Scientist: The target is ribosome-binding factor A from Parasynechococcus marenigrum: MAQGRRVERVAALIRKETSELLINGIRDERVHQGMVSITNVEVSGDLQHCKIFVSIFGDEASQLQVMEGLQAASGYLKGELGRRLQMRRAPDVVFQLDRGIERGTSVLGLLNKLEDERKERGEIPAGSDELPAE

The starting minibinder is: HMSFREAAREYAKATGNPLVKEALELIAEKFDEVMERVKGNKRLERKLKFLFHTASLELLQGENPEEVAERAKEEAEEVLAQQ

Here is the predicted structure of the unmutated complex.
Amino acid sequence: MAQGRRVERVAALIRKETSELLINGIRDERVHQGMVSITNVEVSGDLQHCKIFVSIFGDEASQLQVMEGLQAASGYLKGELGRRLQMRRAPDVVFQLDRGIERGTSVLGLLNKLEDERKERGEIPAGSDELPAE
Amino acid sequence: HMSFREAAREYAKATGNPLVKEALELIAEKFDEVMERVKGNKRLERKLKFLFHTASLELLQGENPEEVAERAKEEAEEVLAQQ
């Protein structure tokens, strides 16, 4: 069907335009707290929704800041993508952290995950500067 | 803060492939050179960071190391030319 080719083309255009906006188009400084790249874009068949997968080089706190900044900018990005792609209705934008790539490509994120796994087993209270017993 | 050389060392921990490790080092060396020349231009600094992270992910995902390194170095030169 011709709809599948259009979905693929729109996804490619969203990836290109969002990459440019990540560099110089979002005012929220939280998005610059780590090094961010787009790893995938999924667009629904009706072109009303897109999910933009990102990888972030940085510690867990930086990744959280970046994700919060991206989500805060999602309405702006929808409007800007609609204008740039000349779409009558732009897709709703949702950002998602690419956990699979993050595990394999962010050593700082890996180190934080190992520390968090120890805390989740209930042996170390979260947020402590020391290593107290629960 | 962290140089691209330092970031490349962190990326290299995610692979055992010596060709990928070498490509990361070559890209990082070029990107650190360009970063020094564009320092103070926040847009160009952010573009370098975006390009470096993208190239590093491409390497770790198994793209051809020579092609990735060549393309990344060309992109860094283009950033320098925009100064």

Colleague: Every structure and effect on binding here is a model's prediction, not a measurement.

Scientist: What does E10V, in the binder's first helix, do?

Colleague: It is computed to be strongly favorable and becomes the baseline. Glu10 lies against target Phe57; Val10 keeps that contact and adds target Leu111. A nonpolar side chain probably suits these greasy neighbors better than a carboxylate.

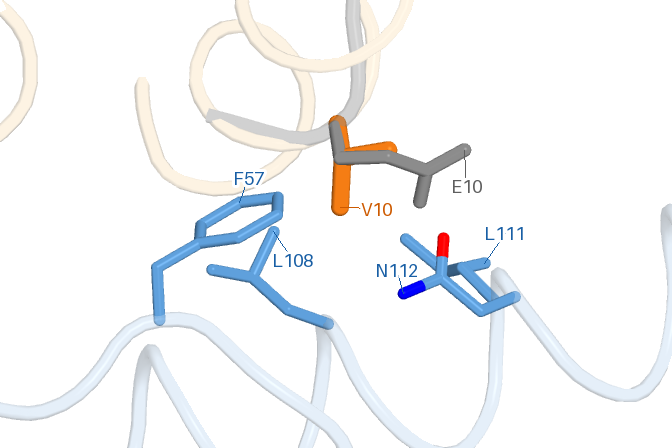
E10V near target Phe57 and Leu111, with the old binder overlaid on the new pose (old side chain gray, new orange, target residues blue). Each close-up shows one of several predicted models, with close polar atoms joined by dashes; a bond that most other predictions lack is treated as absent in the text.

Scientist: And Q61R, in the third helix?

Colleague: It is computed to be neutral, so the baseline stays. Gln61 only grazes target Ile101, and arginine finds no lasting partner.

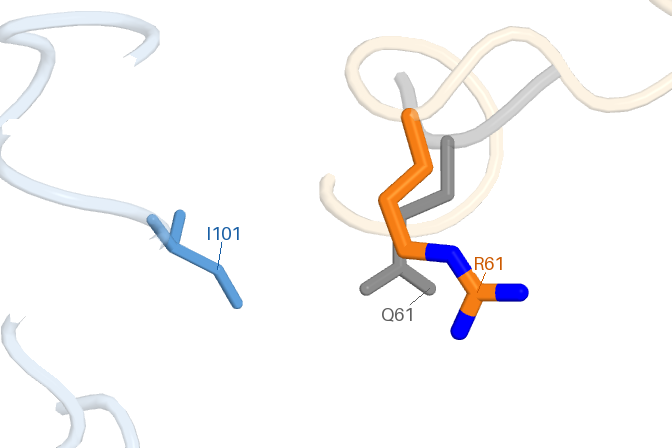
Q61R beside target Ile101.

Scientist: What about F50M and L57F together, in the same helix?

Colleague: That design is more likely to bind, by the model, and both edits carry forward. Like Phe50, Met50 touches target Ser19 and Ile23 and hydrogen-bonds through its backbone to Ser37, but it trades packing against Ser37 for Leu22. Binder Phe57 keeps leucine's contacts with target Ser55 and Ile101, adding Thr39 and Asp98. The pose shifts too, and this step alone cannot divide the credit.

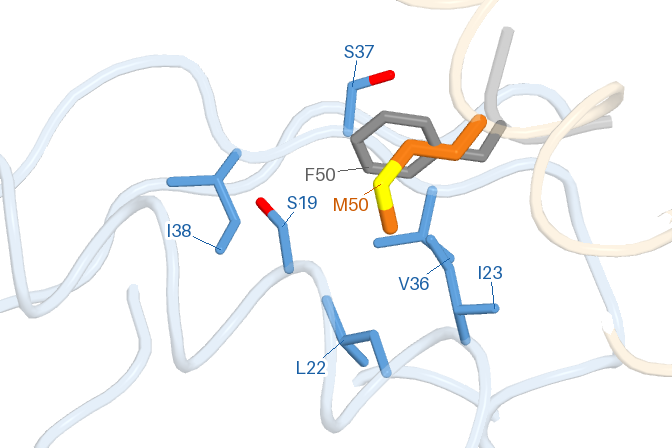
F50M among target Ser19, Leu22, Ile23 and Ser37.

Scientist: How does A14Y fare in the first helix?

Colleague: Predicted binding is about the same, so Ala14 stays. Alanine touches target Thr105, while the much larger tyrosine meets Ile101 in a shifted pose, apparently an even trade.

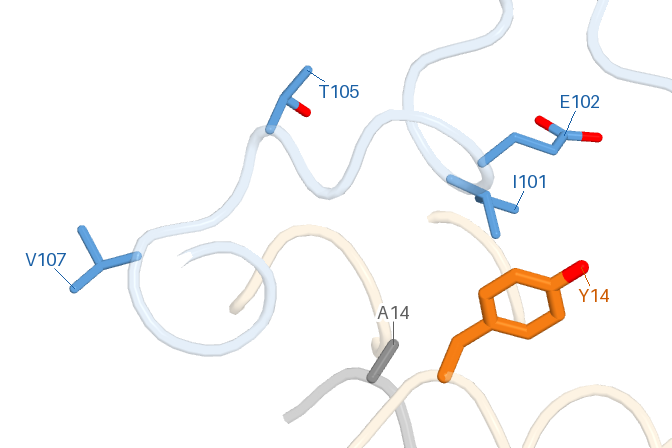
A14Y near target Ile101 and Thr105.

Scientist: Suppose A14M comes with R46V, in the third helix.

Colleague: The pair is computed to be strongly unfavorable and is dropped. The binder shifts, with Met14 leaving target Thr105 for Ile101, Val107 and Leu110, and binder Arg43 reaching target Ile23. Val46 still touches target Ile23 and His32, but loses arginine's hydrogen bonds to the Ile23 backbone and to His32. That loss is a plausible cause, though neither edit is isolated.

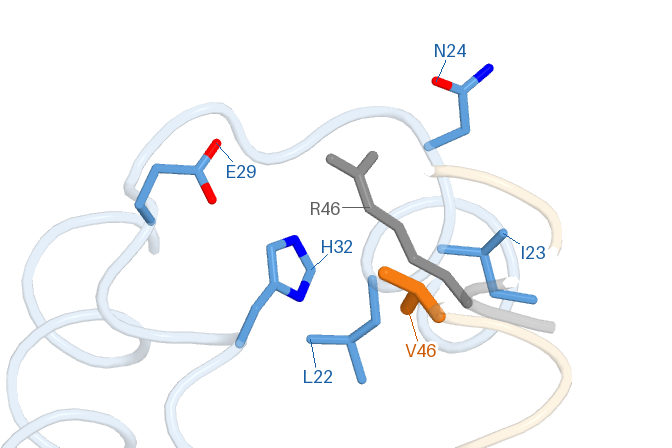
R46V near target Ile23, Glu29 and His32.

Scientist: What happens with H1V, at the binder's amino terminus, plus M50L?

Colleague: By the model, the design is less likely to bind, so the baseline holds. Neither residue at position 1 has a stable target contact, and Leu50 keeps methionine's partners. The contacts don't explain this result.

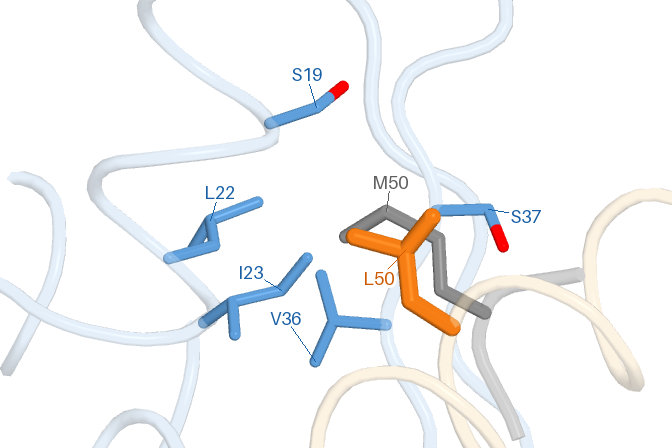
M50L beside target Ser19, Leu22 and Ile23.

Scientist: And M2P, in the opening loop?

Colleague: Its computed effect is negligible, and Met2 stays. Methionine rests against target Phe57, whereas proline only brushes it in a shifted pose, suggesting that this contact is dispensable.

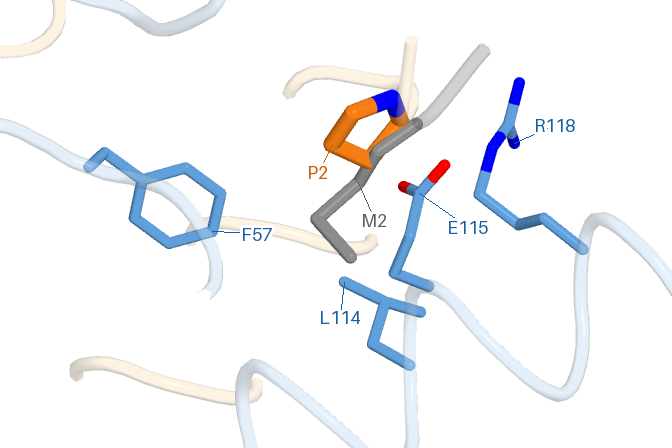
M2P near target Phe57 and Leu114, with the old binder overlaid on the new pose.

Scientist: What does K49F do in the third helix?

Colleague: It is computed to be unfavorable, so Lys49 remains. Both side chains lie against target Met35, and the ring gains no new partner. Perhaps lysine fits better because its carbon chain can touch methionine while its charge stays in water.

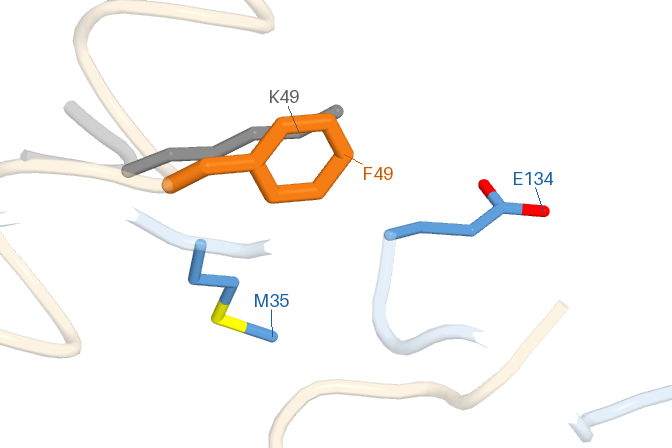
K49F with target Met35 and Glu134.

Scientist: What about A7V, in the first helix?

Colleague: This makes the design more likely to bind, by the model, and sets a new baseline. Ala7 touches only target Phe57, while Val7 spans Phe57 and Met35. The added nonpolar packing seems to outweigh losses elsewhere: binder Met50 and Thr54 give up backbone hydrogen bonds to target Ser37, and binder Phe52 leaves target Met35.

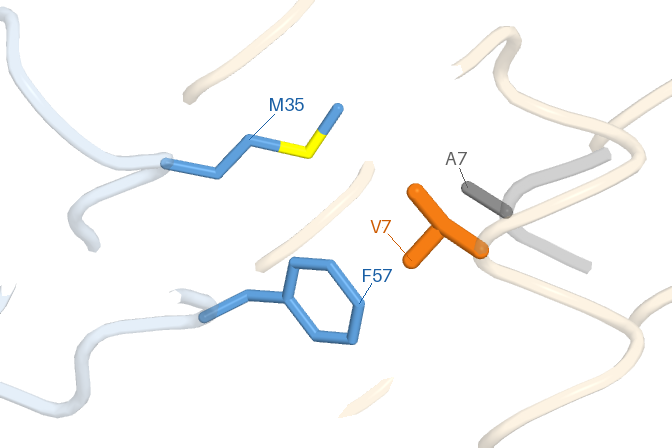
A7V beside target Met35 and Phe57.

Scientist: And S56F, in the third helix?

Colleague: The design is far less likely to bind, by the model, so Ser56 stays. Serine has no regular partner, and phenylalanine reaches target Phe57 and Ile101, but the pose moves. Despite new contacts from binder Phe4, Phe31 and Met50, binder Met2 and Val10 lose target Phe57, and Val7 loses target Met35. The ring may be crowding the first helix out of place.

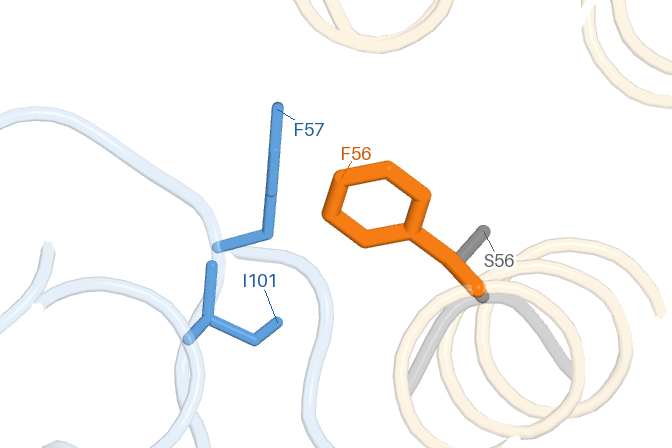
S56F beside target Phe57 and Ile101.

Scientist: What if M50F and F57L restore those starting residues?

Colleague: That step is computed to be unfavorable and is not kept. Phe50 exchanges target Leu22 for Ser37, and Leu57 loses target Thr39 and Asp98. Binder Tyr11 lets go of target Ile101, while binder His53 switches its hydrogen bond from the backbone of target Ser55 to that of Met35. The backbone bonds to target Ser37 return, evidently without compensating.

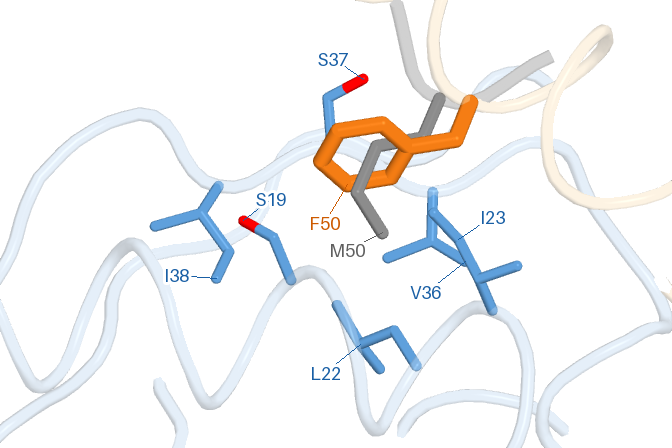
M50F among target Ser19, Leu22, Ile23 and Ser37.

Scientist: How about G16D, in a binder loop, with Q61R?

Colleague: Together they are computed to be neutral, leaving the baseline alone. Position 16 makes no steady contact either way. Gln61 skims target Gly100 and Ile101, and Arg61 skims just Ile101.

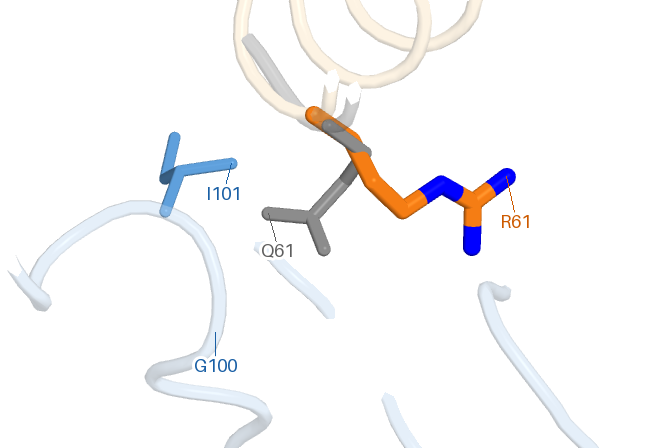
Q61R near target Gly100 and Ile101.

Scientist: And A14Y with F57L?

Colleague: The design is about as likely to bind, by the model, and neither edit is adopted. Tyr14 touches target Thr105 as alanine does. Leu57 loses target Thr39 and Asp98, and binder His53 loses its hydrogen bonds to target Ser55. New bonds, from His53 to target Met35 and from binder Met50 to target Ser37, may offset that.

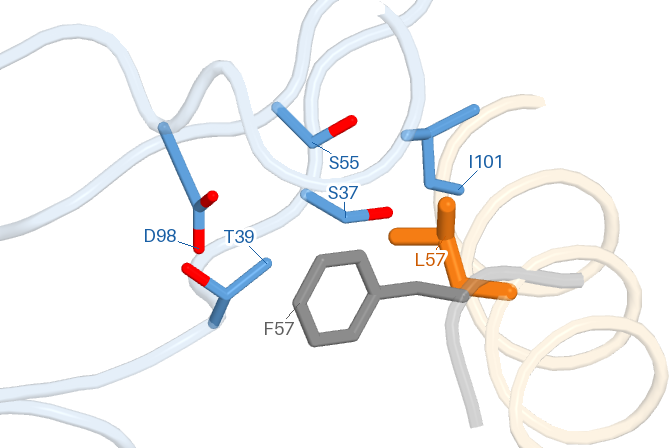
F57L near target Thr39, Ser55, Asp98 and Ile101.

Scientist: What if F57L comes with L26K, in the second helix?

Colleague: The prediction hardly moves, and the baseline stands. Neither residue at position 26 engages the target. Leu57 retains only target Ser55, while binder Met50, Phe52 and His53 pick up contacts with target Ser37 or Met35.

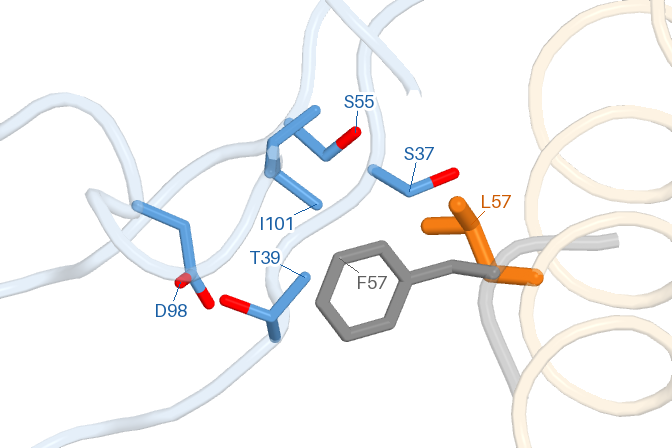
F57L with target Ser37, Thr39, Ser55, Asp98 and Ile101.

Scientist: What does E74R do in the fourth helix?

Colleague: This charge reversal is computed to be neutral and is set aside. Neither side chain has a lasting contact with the target.

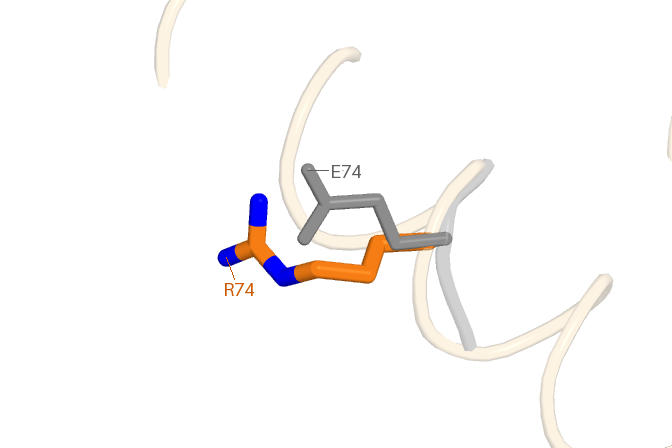
E74R, with no target residue close enough to draw.

Scientist: And F57L alone?

Colleague: It is neutral too, by the model, so binder Phe57 stays. Leucine keeps target Ser55 and Ile101 but loses Thr39 and Asp98, as binder Met50, Phe52 and His53 again rearrange their contacts. Since F57L is tolerated alone but unfavorable with M50F, methionine probably accounts for the earlier paired gain.

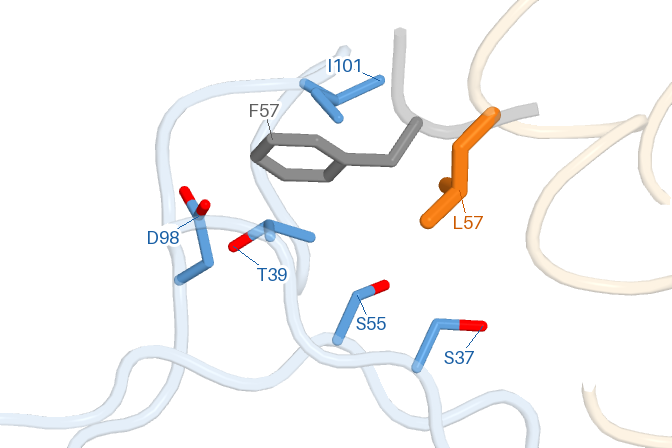
F57L beside target Thr39, Ser55, Asp98 and Ile101.

Scientist: What about V10E with M50F?

Colleague: Binding becomes less likely, by the model, and both are discarded. Glu10 touches target Phe57 just as valine now does, but brings a charge beside the ring. Phe50 again swaps target Leu22 for Ser37. Either edit could contribute.

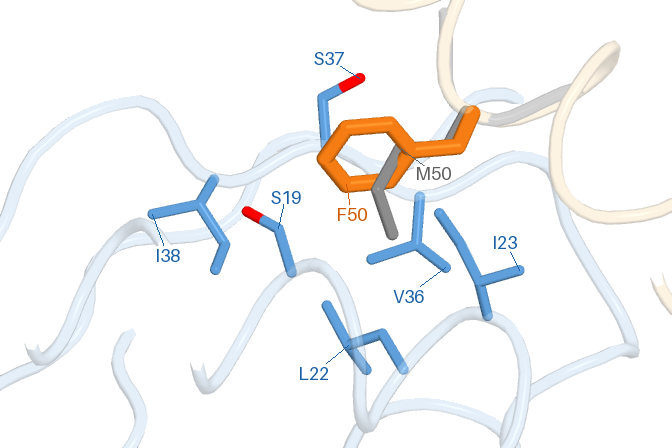
M50F near target Ser19, Leu22, Ile23 and Ser37.

Scientist: Which design comes out best overall?

Colleague: The one carrying A7V, E10V, F50M and L57F. Its interface is confidently predicted, and by the model it is far more likely to bind than the start: HMSFREVARVYAKATGNPLVKEALELIAEKFDEVMERVKGNKRLERKLKMLFHTASFELLQGENPEEVAERAKEEAEEVLAQQ

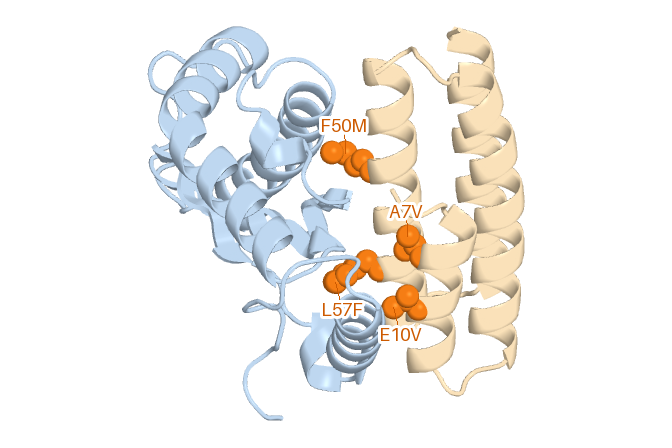
The final complex, with the target pale blue, the binder pale orange and side chains that differ from the start as orange spheres.

Scientist: So what does this target want from a binder?

Colleague: The predictions favor compact nonpolar side chains on the first helix: Val10 against target Phe57, and Val7 bridging that ring and Met35. On the third helix they favor methionine at 50, against target Ser19, Leu22 and Ile23, and accept phenylalanine or leucine at 57, by target Ser55 and Ile101.

Polar residues complete the modelled interface. Binder Arg46 hydrogen-bonds to target Ile23 and His32 and forms a salt bridge with Glu29, binder Arg43 pairs with target Glu20, and binder His53 lies across the target's strands, bonding to Ser55. None is edited alone, so their importance is inferred.

The predictions argue against glutamate at 10 and phenylalanine at 49, 50 or 56. At 56 especially, they favor the small serine over a ring that gains contacts of its own while the first helix loses several.